# Tuning a minibinder against a Paenibacillus taihuensis methyltransferase family protein

Target sequence: MKAMYRNIHRVLKTGGYSVMFDVHPFMRPFSGEAGTLEVVKPYDKTGPIGDVPRYRWRVQDFVNAIVSSGLSLARLEEMYAVDGTFWVDESDDDVKQPSQAELDSYCDWKSNPLAALPQWLAVRSVK

Starting binder: GYKLFEVPGDFDALDKLADYDPDSPEELAEAMGAQEVDVDADDEEELLAIARDIFEKAFKLKGYQDAFFAFDD

The two are predicted to dock like this:
């Protein structure tokens, strides 16, 4: 994270912008199954995860990496999925696809508690 | 305008970029293994809407390890 934002700072012109868009860190602790809040990982377990490795950064990790690079945080947006397909695993051809009514219910936080939290993070950095 | 790049899901492992000094956003994107995405966005709000739509489609295929970066050109 820090090395990446240091390089972003290096390549931006003065007054230039960089925007990062990723899965919101609030989604990372959960299994991702619609209708449940099954916690499978602590929020602060950022990595390394596995042998690649992978990281699951927190909101503070993005903000602190930006600021420590010398960039200014210009805007942070927490956004919701366009529709219920966010929670659908389409990687398995044997999995029955949800009906439109089921997809709509995934966006209703009273049916799917994960919908009460944002799915996306966007962060704007300025040199 | 904007140039939008889709970065592979292992981009966080690229902390090795500490020893790489790219001279442009395009060189940084190449070092991250990123693919440029053709976008026609007039402002950041349009850009984010496009990135979200592309990412939601790719997320189901790749397991949501990709990220997007855009640079003001």

The binder began with its third strand paired to the target strand carrying Y17, V19 and F21, and its third helix lying across that sheet. Its first two helices and their connecting loop met a target helix bearing M4, I8, R10 and V11.

All structures and binding outcomes here were computed, not measured. Each design was compared with the baseline, the best binder up to that point. Mutated residues always belong to the binder.

## The target helix and neighbouring sheet

The first design made P22D, replacing a loop proline that touched target N7 and V11 and hydrogen-bonded through its backbone to R10. Predicted binding was weaker. The binder could not be placed reliably, but proline's rigidity and nonpolar ring may suit this spot better than a charge.

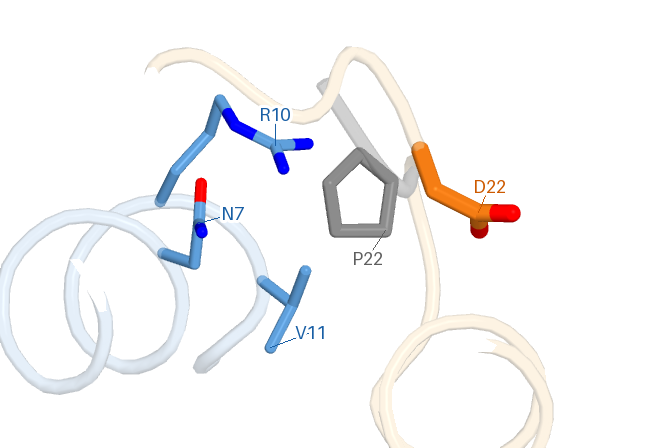
P22D beside target N7, R10 and V11, with the old side chain gray, the new one orange and target residues blue. Dashes in these pictures mark polar contacts in a single prediction; only those that persist from model to model count as bonds in the text.

D15Y, L17I, L28I and F71Y came together. D15 grazed target A3, L17's backbone bonded to target N7, L28 met target N7, I8 and V11, and F71 met target I8, L12 and S18. The modelled interaction got much weaker. No dependable pose emerged; the nonpolar fit around target I8 may have suffered.

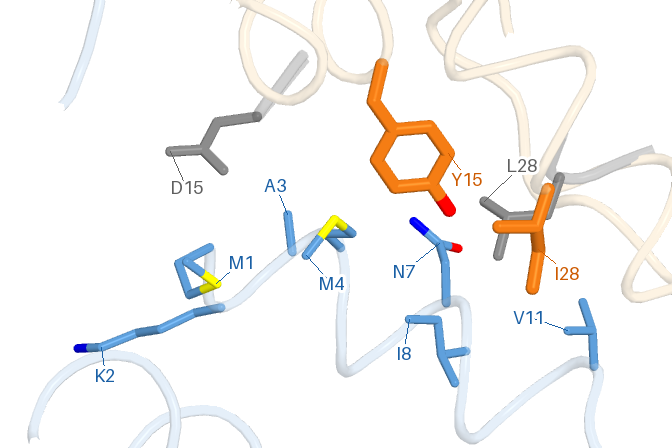
D15Y and L28I overlaid on the earlier pose, near target A3, N7, I8 and V11.

The next design combined P25T, L48I, F68Y and D73A. P25 touched target V11, L48 rested on target V19 and A122, F68 paired with target F21, and D73's backbone bonded to target K13. It underperformed in silico. With its placement uncertain, no single mutation could be blamed.

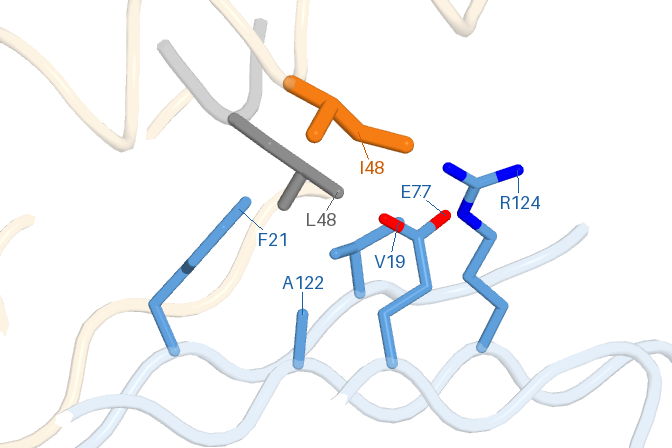
L48I among target V19, F21 and A122.

A51I and D72L changed an alanine against target F21 and an aspartate paired with target Y17. This design was inferior by the score. Its pose was unresolved, though isoleucine might have crowded the space alanine occupied.

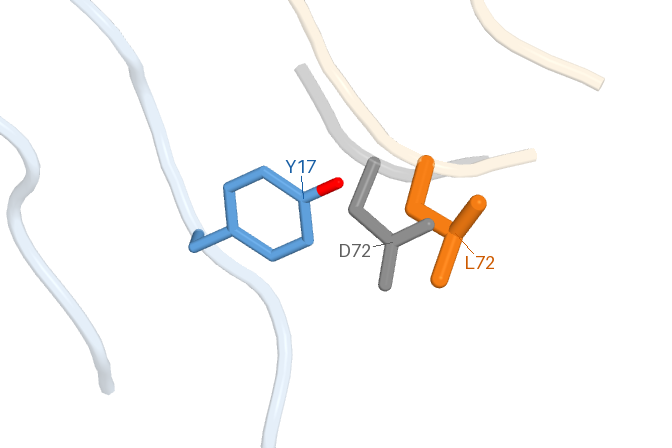
D72L next to target Y17.

D23R and D73T altered a salt-bridge partner of target R10 and the terminal residue bonded to target K13. Predicted binding weakened. The geometry was uncertain, but repulsion between arginines is a plausible contributor.

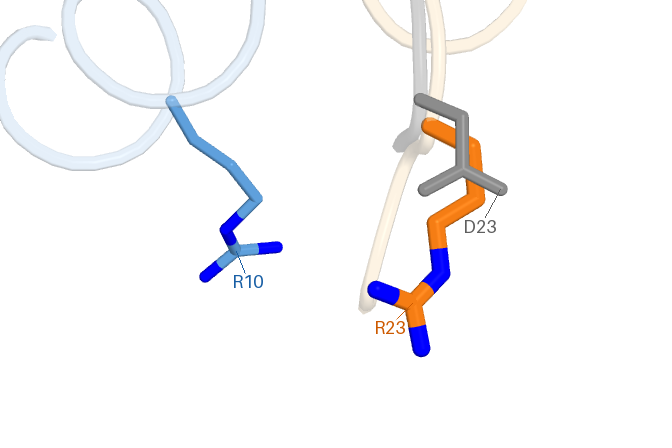
D23R with target R10.

## The first helix, third helix and paired strand

F11Y, Y20F, E44I and F69L followed. F11 touched target M4, Y20 grazed target N7, E44 met target V19 and salt-bridged R124, and F69 lay against target M4, I8 and M20. The modelled interaction got stronger, making this the baseline. Y11 added a hydrogen bond to target D22, F20's backbone bonded to target R6, I44 kept its neighbours without the salt bridge, and L69 retained target I8 and M20. The new bonds or a more nonpolar position 44 may have helped.

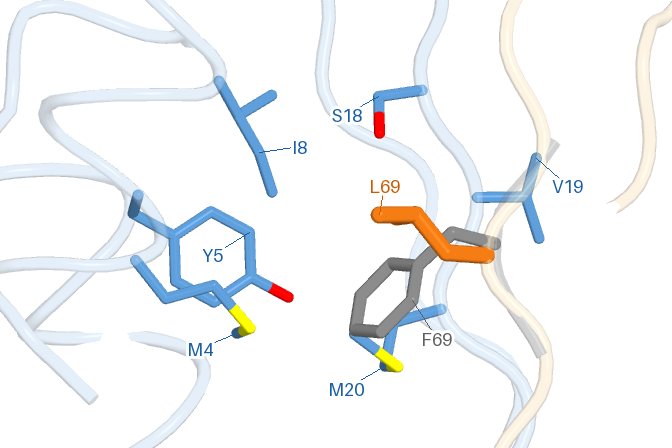
F69L among target M4, I8 and M20.

R52Q alone replaced an arginine lying against target F21, V82 and W120. It outperformed the baseline in silico and was kept. Glutamine preserved those contacts and hydrogen-bonded to the backbone of target Y80, while binder E56 no longer sat near the like-charged target D83. A shorter, neutral hydrogen-bond donor probably suited this largely nonpolar patch.

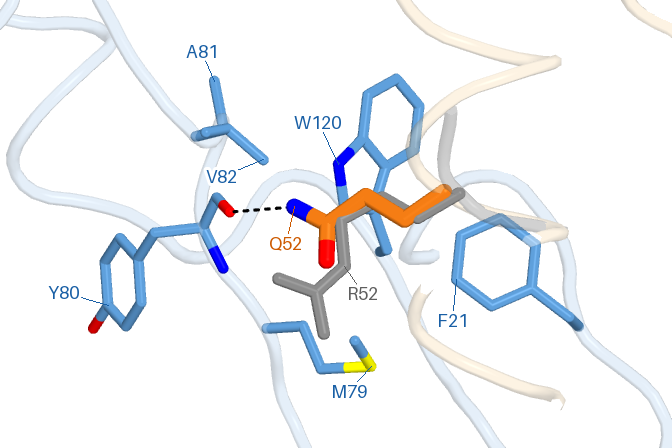
R52Q with target F21, Y80, V82 and W120.

Y11A and I44F revisited two positions. Y11 touched target M4 and M20 and bonded to D22, while I44 met target Y17, V19 and R124. Predicted binding was stronger, and both were carried forward. A11 settled against target P48, P53 and Y55, bonding backbone to backbone with P53, and binder D15 bonded to target Y55. F44 spanned target V19, R75, E77 and R124. Alanine may have allowed a closer approach to the target loop, while phenylalanine covered more sheet.

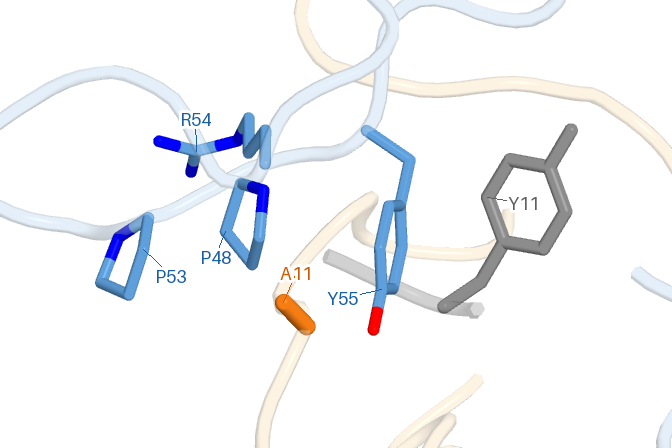
Y11A near target P48, P53 and Y55, with the old binder overlaid on the new pose.

Another design carried P22I, F44W, Q52E and D72L. P22 met target N7, R10 and V11, F44 covered the patch around target V19, Q52 bonded to target Y80, and D72 paired with target Y17. It was far inferior by the score and lacked a trustworthy pose. Among several possible causes, charged glutamate cannot donate a hydrogen bond as glutamine can.

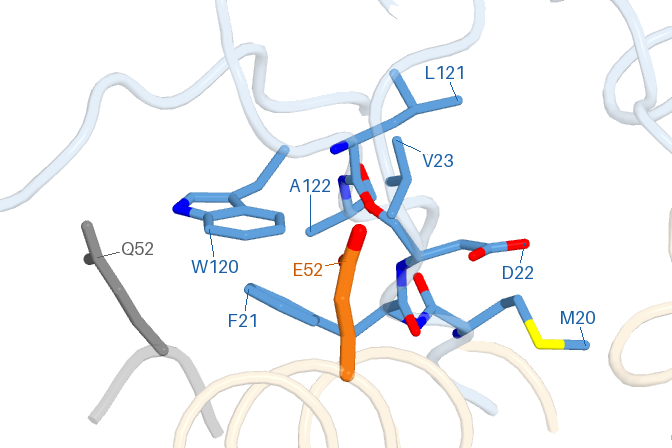
Q52E overlaid on the earlier pose, near target F21, V23 and W120.

D21F, S24L, F55I and L69I were tried next. D21 salt-bridged target R6, S24 grazed target V11, F55 contacted target F21, D22, V23 and W120, and L69 met target I8 and M20. Predicted binding was much weaker. Without a reliable structure, the loss of a charge and of an aromatic ring remained only suspects.

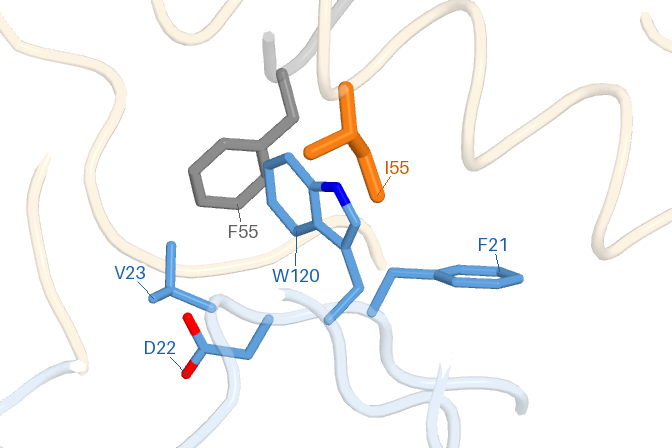
F55I among target F21, D22, V23 and W120.

D12S and F68W changed an aspartate with no lasting target contact and the strand residue paired with target F21. The design underperformed in silico. S12 stayed free and W68 kept the pairing, but binder L48 lost target A122, so the larger ring may have disturbed nearby packing.

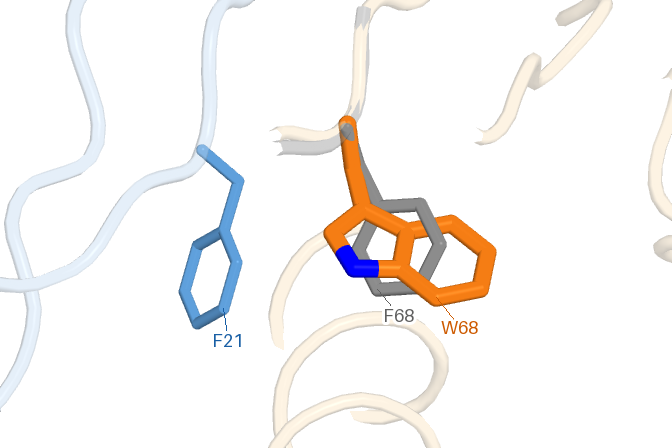
F68W beside target F21.

## The loops and strand ends

K62N mutated a loop lysine that made no consistent contact with the target. Predicted binding was essentially unchanged, and the baseline stayed. Asparagine found no partner either, which probably explains the indifference.

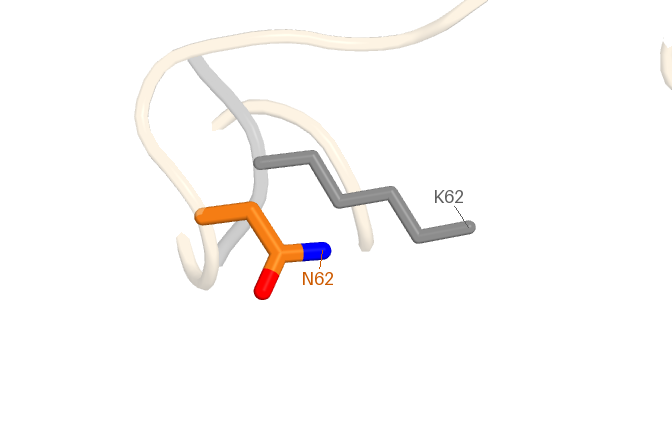
K62N, with no target residue close enough to draw.

S24T and D73N replaced a serine grazing target V11 and the aspartate whose backbone bonded to target K13. The design was about level by the score and was not kept. T24 remained marginal, while N73 bonded to the backbones of target V11 and K13. Losses elsewhere, including binder E56's contact with target F86, may have offset that gain.

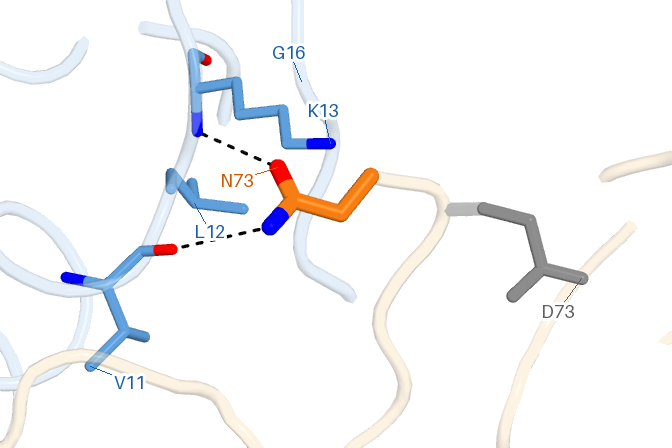
D73N near target V11, L12 and K13, with the old binder overlaid on the new pose.

L14F and Q65A altered residues touching target M4 and R54, respectively. The modelled interaction held roughly steady, and neither was retained. F14 reached target M1, M4, Y55 and W57, but A65 lost its contact and binder L69 left target M20, so the effects possibly cancelled.

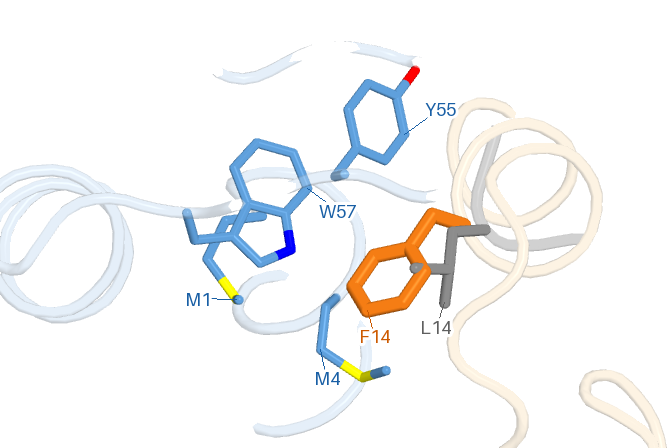
L14F among target M1, M4, Y55 and W57.

A67F, at an alanine touching target D22, was combined with D73N beside target K13. This design was superior by the score and became the baseline. F67 reached target M4 and M20 as well as D22, and N73 again bonded to the target backbone. Since D73N had brought no gain alongside S24T, the ring's packing against methionines was the likelier cause, although it was never tested alone.

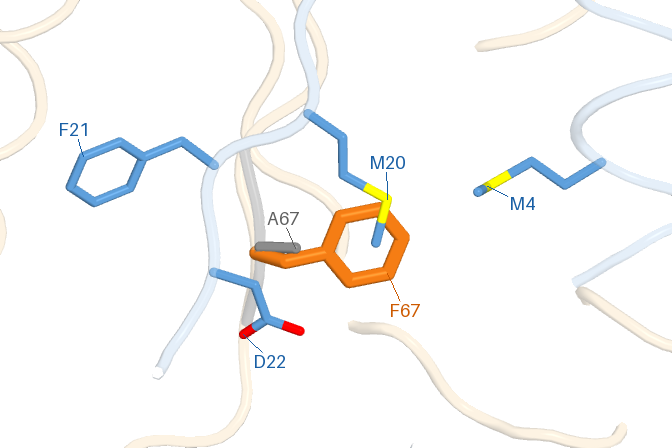
A67F with target M4, M20 and D22.

## The rim of the site

D21N neutralized an aspartate that salt-bridged target R6 and touched R10. Predicted binding hardly moved, so the baseline stood. Asparagine hydrogen-bonded to target R6 and still touched R10, suggesting that the charge was dispensable.

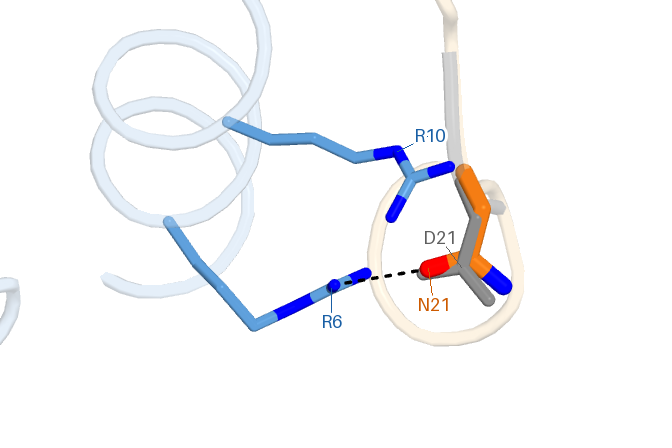
D21N beside target R6 and R10.

E45Y and N73E changed a glutamate grazing target R75 and the asparagine bonded to target V11 and K13. The design roughly matched the baseline in silico and was set aside. Y45 hydrogen-bonded to target R75 and E77, whereas E73 only brushed target K13, perhaps an even trade.

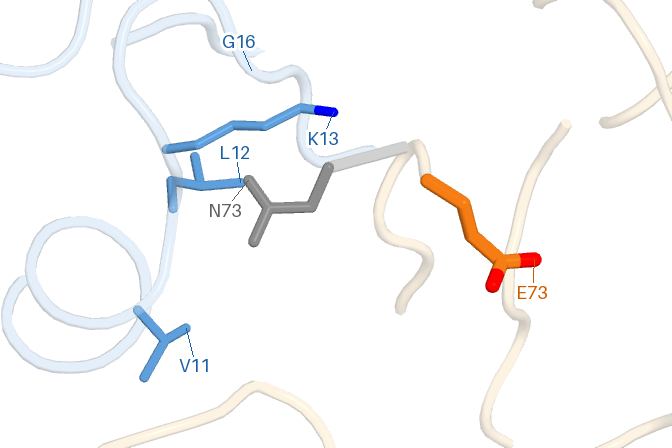
N73E near target V11, L12 and K13.

L17Y replaced a leucine that touched target A3 and M4 and bonded through its backbone to R6 and N7. The modelled interaction was about as strong as before, and leucine stayed. Tyrosine only skimmed target A3 and N7, and binder A11 lost its bond to target P53. New bonds from binder D12 to target M1 and W57 may have compensated.

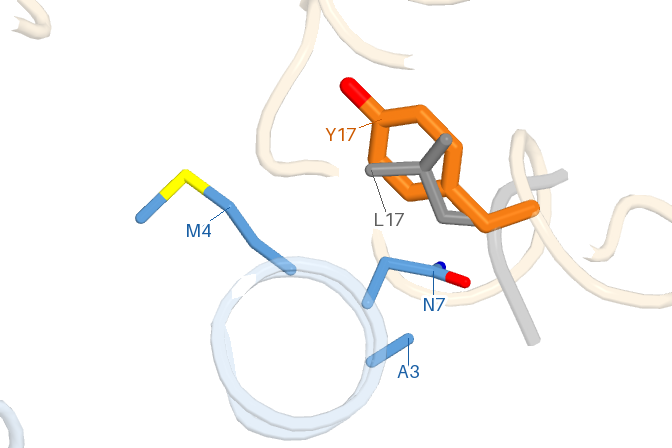
L17Y with target A3, M4 and N7.

## The whole interface

The best design was the one that added A67F and D73N. Relative to the start it carried F11A, Y20F, E44F, R52Q, A67F, F69L and D73N, and its predicted binding was much stronger, with a confidently modelled interface.

Final binder: GYKLFEVPGDADALDKLADFDPDSPEELAEAMGAQEVDVDADDFEELLAIAQDIFEKAFKLKGYQDFFLAFDN

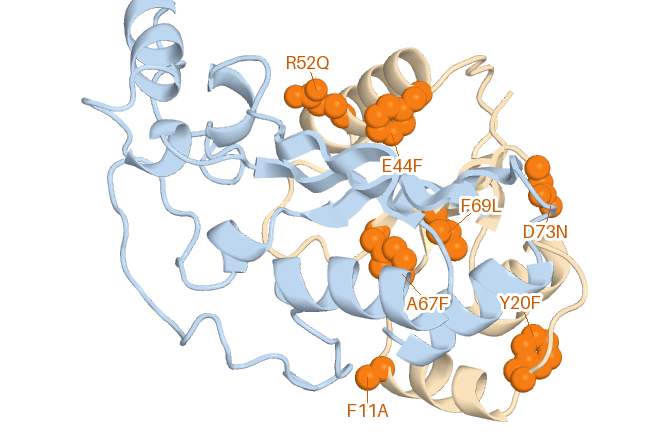
The final complex, with the target pale blue, the binder pale orange and side chains that differ from the start as orange spheres.

The predictions favor a binder whose residues 68, 70 and 72 pair with the target strand, with nonpolar F67, L69 and F71 facing target M4, I8, L12 and M20. Across the sheet, they favor binder F44, L48 and F55 for packing, and glutamine at 52 to bond with the target backbone, the only gain traced to a single mutation. Around this core, they favor a small residue at binder position 11, proline at 22, and polar or acidic partners for target R6 and R10.

They disfavor aspartate at binder position 22. More tentatively, because these came in combinations, they disfavor arginine at 23, glutamate at 52, larger rings at 68, leucine at 72, and isoleucine at packed positions such as 28, 48, 51 and 55. Extra contacts at the rim brought no predicted benefit in several designs that lost others in exchange.